Reading a minibinder's interface with a DUF2442 protein

The surface this binder covers belongs to a DUF2442 domain-containing protein from a Parachlamydiaceae bacterium. It spans short helices and neighbouring strands, with aromatic and other nonpolar side chains bordered by charged ones. All structures and effects on binding described here are computed, not measured in a laboratory.

Target sequence: MSSFRHRPLAKKVEFNEECMSVEFLDGRKIIVPLVYFPRLFQANERERADYVISGGGVGLHWESLDEDISVENLLLGFMDTDGHFSQSA

Starting 89-residue binder: SKPDEKLFERMFKSLIKFAERVIEAYAEENGGDAEELLRKLERVEGEYKREFRRIFREYIRSHGEDADEVFAQSVEELLIRLLREVLFN

Here is the predicted structure of the unmutated complex.
Amino acid sequence: MSSFRHRPLAKKVEFNEECMSVEFLDGRKIIVPLVYFPRLFQANERERADYVISGGGVGLHWESLDEDISVENLLLGFMDTDGHFSQSA
Amino acid sequence: SKPDEKLFERMFKSLIKFAERVIEAYAEENGGDAEELLRKLERVEGEYKREFRRIFREYIRSHGEDADEVFAQSVEELLIRLLREVLFN
């Protein structure tokens, strides 16, 4: 069981056309494809940027899109910011 | 409908573009042949497009609280299978 070492807290989110980059409090970054989240994928730059970080970093919330994302769920199988494929296997 | 089909095509194109970026990063990090891996992606793309269409149609049809989470999980699983097939098979 290593879930406590993987209990990430989000600090900042940035966007491009295909991805969002989530920076954690511990300095790590992951890149998540926006296609996972259709309402976020369809949103414009202003709507995407209008998020709140909840629970001290455990969640991301877009009120205008009615979208909630669990930060812990983002880490399973995702790439880190260095281009390395991040996986649980 | 026409808006749904247009959204589907945009989302699949974005998914493939994300996969291409991951493949290119992997090849650079591991000294691999990116062109060969991208040709393999192109060869299997049709199969994954059909699967993504099923996932997308299920999402559009769904109305429950879990629809967003199920969609994100399904697309993530699809992307991981695609990348494993291209990079490791």

At the outset, the binder's helix 1 lies across target Cys19, Pro33, Val35 and Phe41, helix 2 reaches Pro38 and Arg39, and helix 3 gathers around Tyr36. Mutations always refer to the binder. Each candidate is built on and compared with the reference, the best design so far.

1. If only variants that improve binding are kept, does E29R qualify? Prediction: It does not; binding is about flat. Glu29, in binder helix 1, has no steady contact, whereas arginine forms a salt bridge with target Asp82. Solvent exposure may make this charge pair worth little.

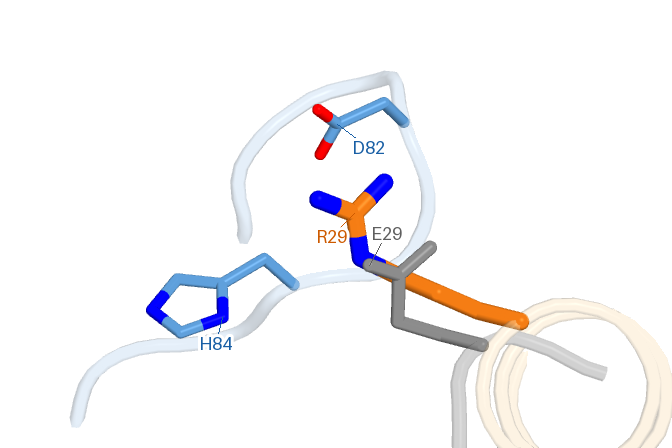
E29R near target Asp82 and His84, with the old side chain gray, the new one orange and target residues blue. Here and below, any dashes link polar atoms that lie close in one sampled model; a bond that most other predictions lack is treated as absent in the text.

2. How do K17N, V75W and L79V together affect the bound state? Prediction: It is destabilised. In binder helix 1, Asn17 replaces a salt bridge to target Glu18 with a hydrogen bond. In helix 3, Trp75 still rests on target Tyr36, but the shorter Val79 only grazes it and Ala72 loses it. Poorer coverage of that ring may outweigh a new hydrogen bond from binder Arg84 to target Gln87.

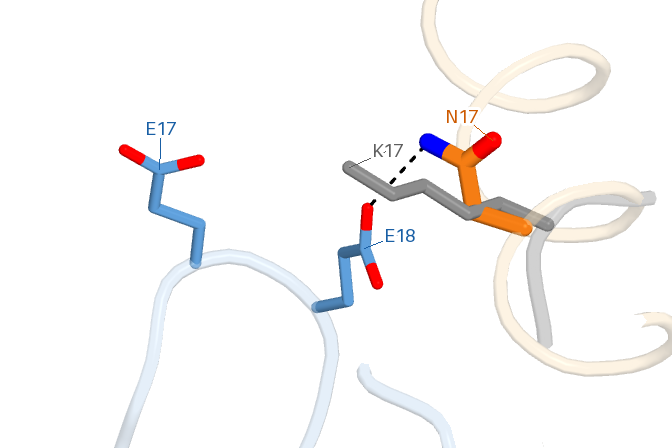
K17N beside target Glu17 and Glu18.

3. Would E29D hurt the binder's grip? Prediction: No, it should hold steady. Aspartate gives this previously unengaged helix 1 position packing and a hydrogen bond with target His84. As with arginine, an added polar contact brings no clear benefit.

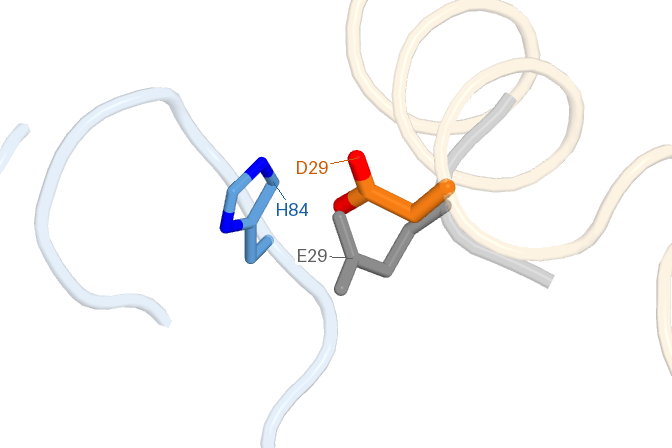
E29D beside target His84.

4. Does R21A count as an improvement? Prediction: It does not; binding is roughly level. Arg21, in binder helix 1, only brushes target Asn16, Glu18 and Cys19, and alanine makes no steady contact. The long side chain appears dispensable here.

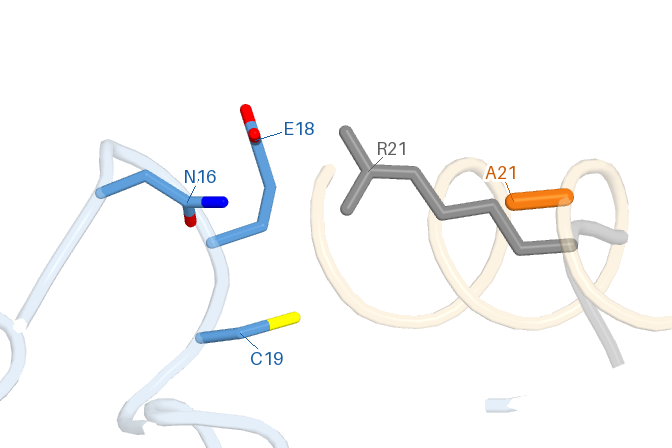
R21A near target Asn16, Glu18 and Cys19.

5. What is the impact of E65P on the complex? Prediction: It is essentially unaltered. Neither residue at this binder loop position engages the target, and the loop apparently accommodates proline's restricted backbone.

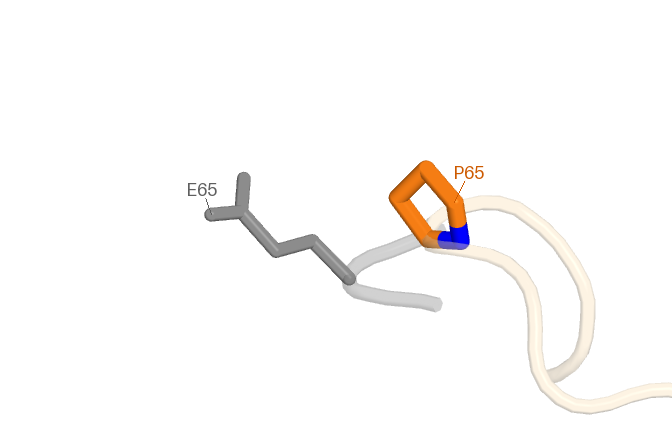
E65P, with no target residue close enough to draw.

6. Would L7M, V22L and Y59K weaken the hold on the target? Prediction: No, it should stay about the same. In binder helix 1, Met7 keeps target Phe41 and Gln42 and adds Pro38, while Leu22 newly reaches target Met79 and Phe85. In helix 2, Lys59 gives up tyrosine's packing on target Pro38 and hydrogen bond to Arg39, placing a positive charge near that arginine. Binder Leu79 also leaves target Tyr36. Gains and losses may cancel.

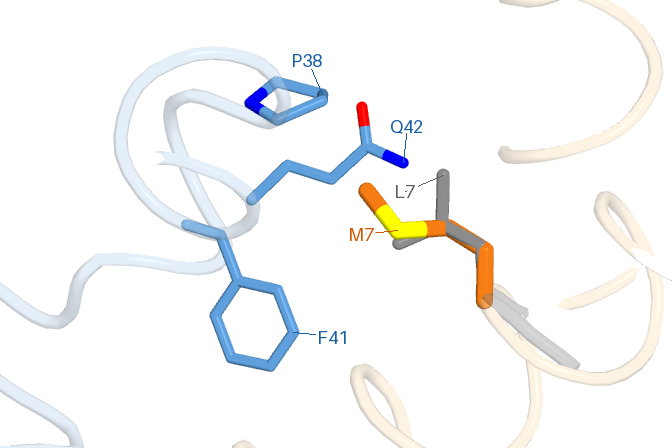
L7M with target Pro38, Phe41 and Gln42.

7. Does the combination K17N, F18N and F71L qualify as a better binder? Prediction: It does not; binding falls sharply, and the model cannot place the binder reliably. In the reference, Lys17 and Phe18 of helix 1 supply the salt bridge to target Glu18 and packing on Cys19 and Pro33, while Phe71 of helix 3 covers target Tyr36 and Pro38. Removing two aromatic rings plausibly costs too much nonpolar contact.

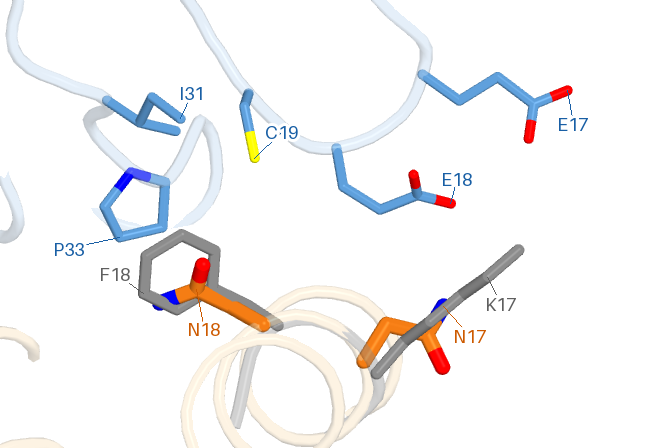
F18N and K17N laid onto the earlier pose, near target Glu18, Cys19, Ile31 and Pro33.

8. How do S14G, E76L and L79H change the bound state? Prediction: It is greatly destabilised. In binder helix 1, Gly14 loses serine's contact with target Phe41. In helix 3, Leu76 adds target Gly77 to its neighbours and His79 adds a hydrogen bond to target Tyr36. Yet the binder shifts, and its Leu15 leaves target Val35. Glycine's poor helix propensity may contribute, but no single mutation can be blamed.

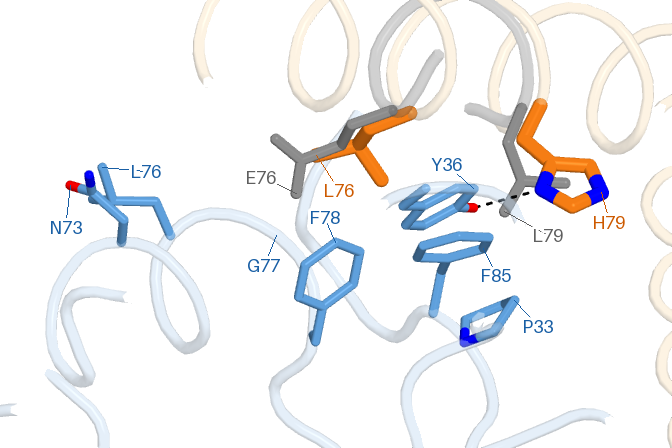
E76L and L79H near target Tyr36, Gly77 and Phe78.

9. Would D68P, A72M and I80T hurt the grip? Prediction: No, they improve it, and this candidate becomes the reference. All three lie in binder helix 3. Pro68 gives up a salt bridge to target Arg39 but removes a like charge near target Glu67. Met72 reaches beyond alanine's sole partner, target Tyr36, to Phe37, Asn73 and Leu76. Thr80 hydrogen-bonds to target Gln87, where isoleucine merely skimmed Gly77 and Phe85. Binder Phe18 and Val22 also gain target Met79 and Phe85, respectively, although binder Leu79 leaves target Tyr36. Broader packing is a likely explanation, with the credit belonging to the set.

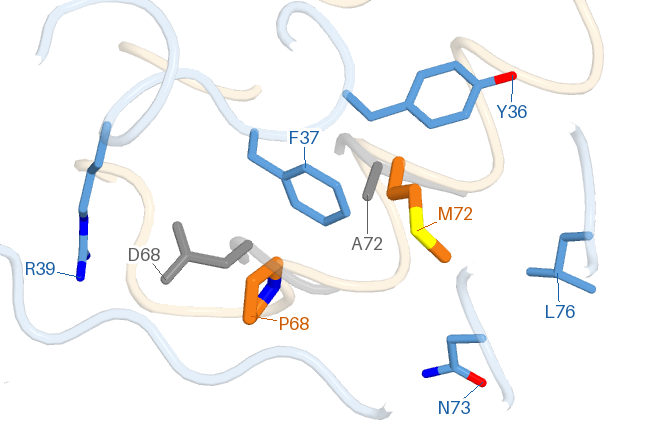
A72M and D68P with target Tyr36, Phe37, Arg39, Asn73 and Leu76.

10. Do S14A, F18M and G64A earn a place by improving binding? Prediction: They do not; binding drops steeply. In binder helix 1, Ala14 retains target Phe41, but Met18 loses the ring's contact with target Phe85. In the loop, Ala64 loses glycine's backbone hydrogen bond to target Arg39. Binder Leu15 also leaves target Val35, and a new salt bridge from binder Arg21 to target Glu18 apparently cannot compensate.

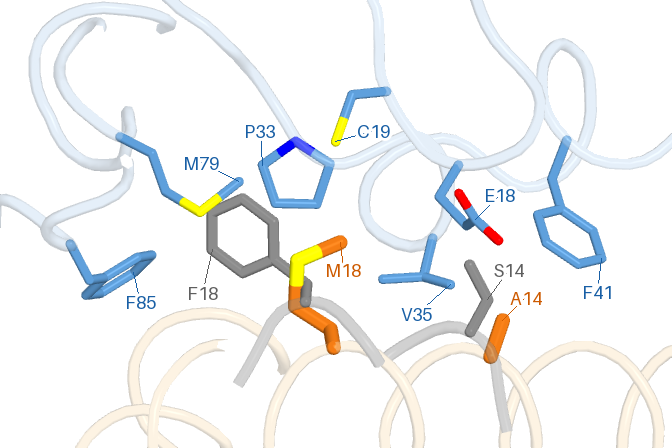
F18M and S14A with target Cys19, Pro33, Phe41, Met79 and Phe85.

11. How would you characterise the effect of F71H on the bound state? Prediction: It is stabilised, making this the new reference. In binder helix 3, phenylalanine lies against target Tyr36 and Pro38. Histidine gives up Tyr36, keeps Pro38 and hydrogen-bonds to the backbone of target Val35, while binder Phe18 gains target Val32. A polar ring probably suits this site because it can both pack and satisfy a backbone group.

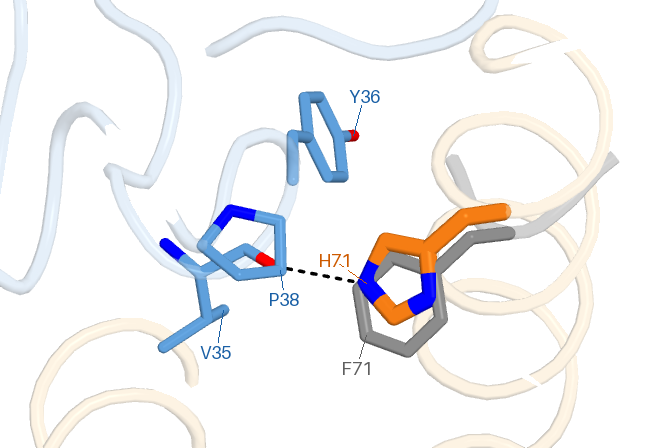
F71H with target Val35, Tyr36 and Pro38.

12. Would L7V, A25L and L79I loosen the binder's hold? Prediction: Yes, severely. In binder helix 1, Val7 loses target Phe41 and Leu25 loses alanine's contact with target Gly83. In helix 3, Ile79 trades target Phe85 for glancing contacts with Pro33 and Tyr36. The binder moves, and its Leu15 and Phe18 lose packing too, suggesting that shape matters even among nonpolar residues.

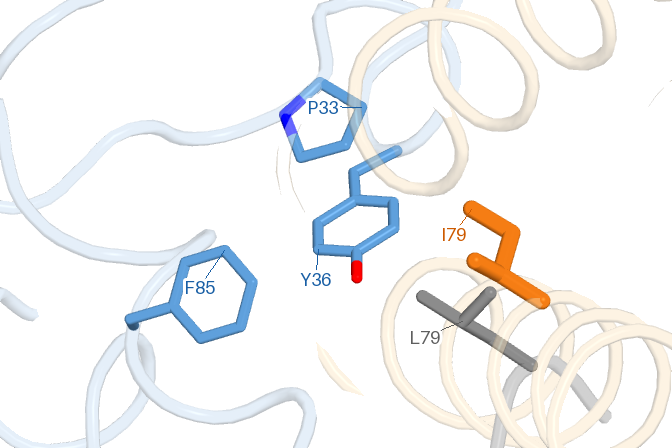
L79I near target Pro33, Tyr36 and Phe85.

13. If stronger binding is the requirement, does L15I qualify? Prediction: It does not; binding is much weaker. Both residues touch target Val35 from binder helix 1, so the local contact does not explain this. Elsewhere, binder Phe18, Val22 and Gly64 lose target Val32, Phe85 and Arg39, respectively. Isoleucine's branching next to the backbone may disturb how the helix sits.

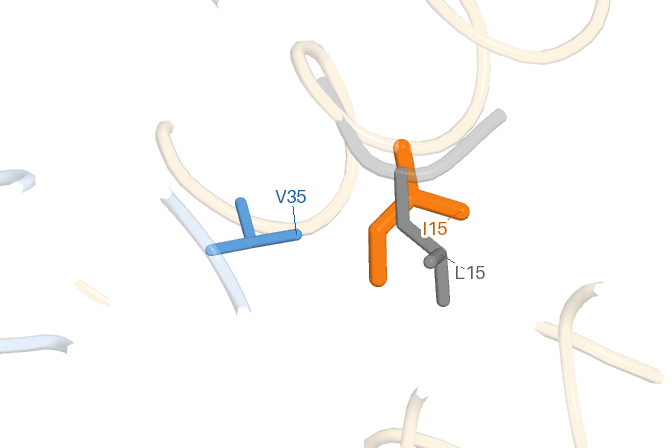
L15I beside target Val35.

14. What do Y59W, V75P and L79A do to the complex? Prediction: It is strongly destabilised, with no dependable binding arrangement. In the reference, Tyr59 of helix 2 touches target Pro38, while Val75 and Leu79 of helix 3 touch target Tyr36 and Phe85. A mid-helix proline breaks backbone hydrogen bonding and is a plausible culprit, though it is not tested alone.

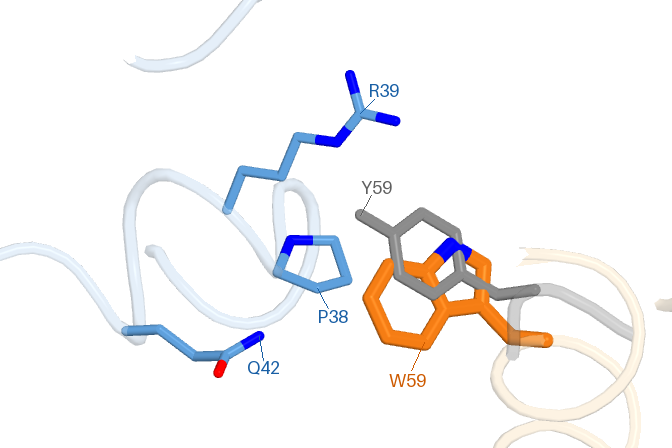
Y59W near target Pro38, Arg39 and Gln42.

15. Would A25V hurt the grip? Prediction: Yes, it weakens greatly. Ala25, in binder helix 1, nestles against target Gly83. Valine loses this contact, as leucine does, and binder Phe18 loses target Val32. Such a close approach probably leaves little room beyond a methyl group.

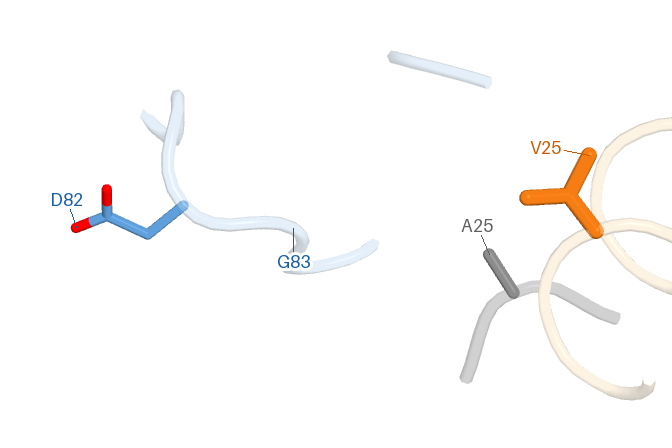
A25V near target Asp82 and Gly83.

16. Does E76S make the cut as an improvement? Prediction: It does not; binding is about unchanged. In binder helix 3, serine keeps target Tyr36 but drops glutamate's packing on target Leu76 and Gly77 and its hydrogen bond to Gln87. Those contacts seem to contribute little.

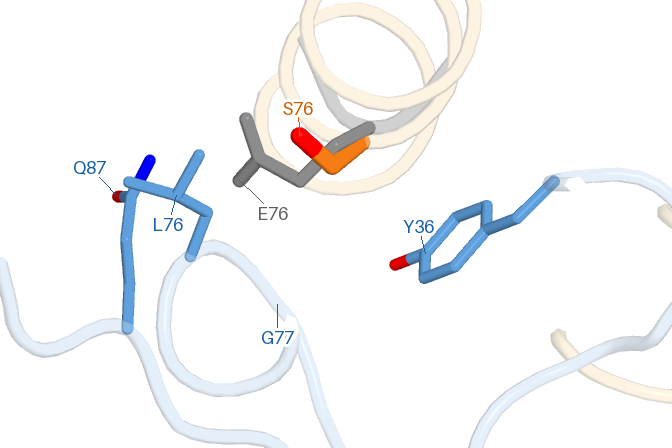
E76S with target Tyr36, Leu76, Gly77 and Gln87.

17. How does L7T affect the bound state? Prediction: It is greatly destabilised. In binder helix 1, threonine keeps target Gln42 but loses Phe41, and contacts made by binder Phe18, Glu29 and Glu76 also lapse. Leucine and methionine reach that ring while valine and threonine do not, suggesting that length matters.

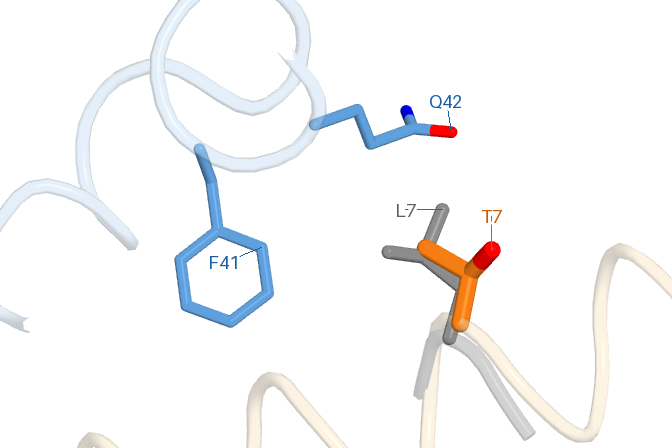
L7T beside target Phe41 and Gln42.

18. Would M11I, A25S and M72D weaken binding? Prediction: Yes, drastically, and the binder's placement becomes uncertain. In the reference, Met11 of helix 1 spans target Val35, Pro38 and Phe41, and Ala25 meets target Gly83. Met72 of helix 3 lies among target Tyr36, Phe37, Asn73 and Leu74. Burying aspartate there would probably be costly, but the three effects cannot be separated.

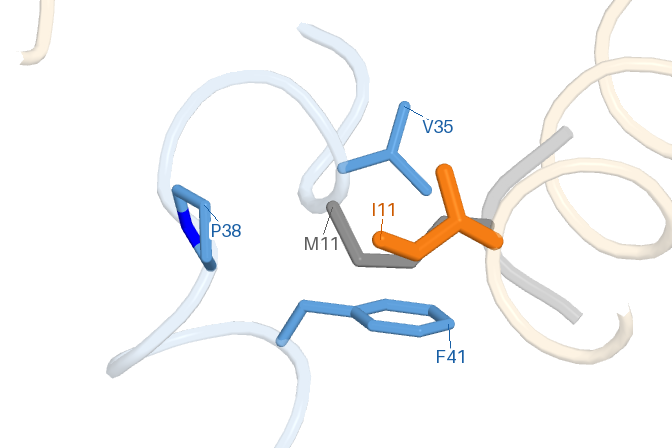
M11I near target Val35, Pro38 and Phe41.

19. Do M72L, V75L and L79I qualify as a gain? Prediction: They do not; binding declines sharply. In binder helix 3, Leu72 loses methionine's reach to target Asn73 and Leu74, Leu75 adds target Val35, and Ile79 moves from target Phe85 to Tyr36. Binder Phe18 and Val22 lose target Phe85 as well. Uncovering that ring may outweigh a new salt bridge from binder Arg21 to target Glu18.

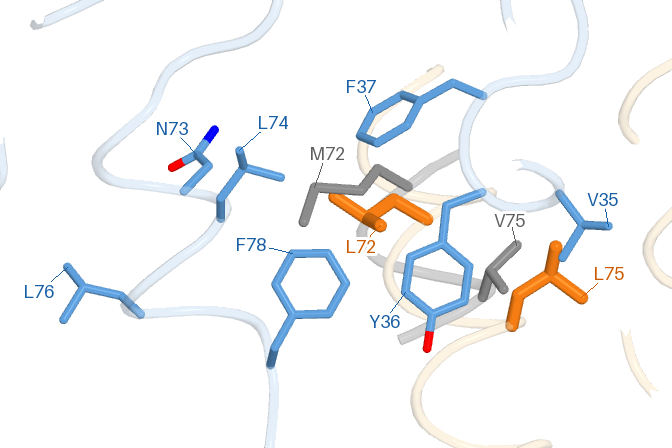
M72L and V75L with target Val35, Tyr36, Phe37, Asn73 and Leu74.

The best design is candidate 11, carrying D68P, F71H, A72M and I80T. Its interface is modelled with confidence, and it is predicted to bind far better than the starting design.

Final sequence: SKPDEKLFERMFKSLIKFAERVIEAYAEENGGDAEELLRKLERVEGEYKREFRRIFREYIRSHGEDAPEVHMQSVEELLTRLLREVLFN

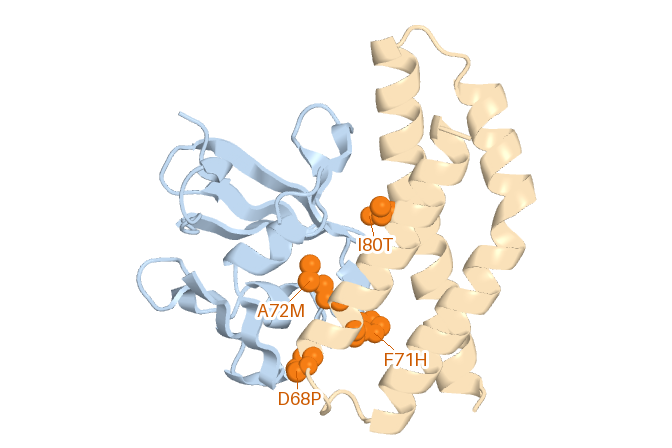
The final complex, with the target pale blue, the binder pale orange and side chains that differ from the start as orange spheres.

The predictions favor a closely fitted, largely nonpolar interface. On binder helix 1, that means a long nonpolar side chain at position 7 for target Phe41, leucine at 15 for target Val35, and alanine at 25 for target Gly83. On helix 3, it means histidine at 71 for the backbone of target Val35. Each of these is supported by a single mutation.

Evidence from combined mutations favors keeping binder Met11 and Phe18 on the target's nonpolar surface, Gly64 beside target Arg39, and Val75 and Leu79 against target Tyr36 and Phe85. It also favors the flexible Met72 beside target Tyr36 and Phe37, accompanied by Pro68 and Thr80. Binder positions 21, 29, 65 and 76 tolerate the single changes tried, and extra polar contacts at 29 offer little. The predictions argue against short branched residues at 7, isoleucine at 15 and added bulk at 25 and, less certainly, against losing the ring at 18, placing a charge at 72 or putting proline in the middle of helix 3.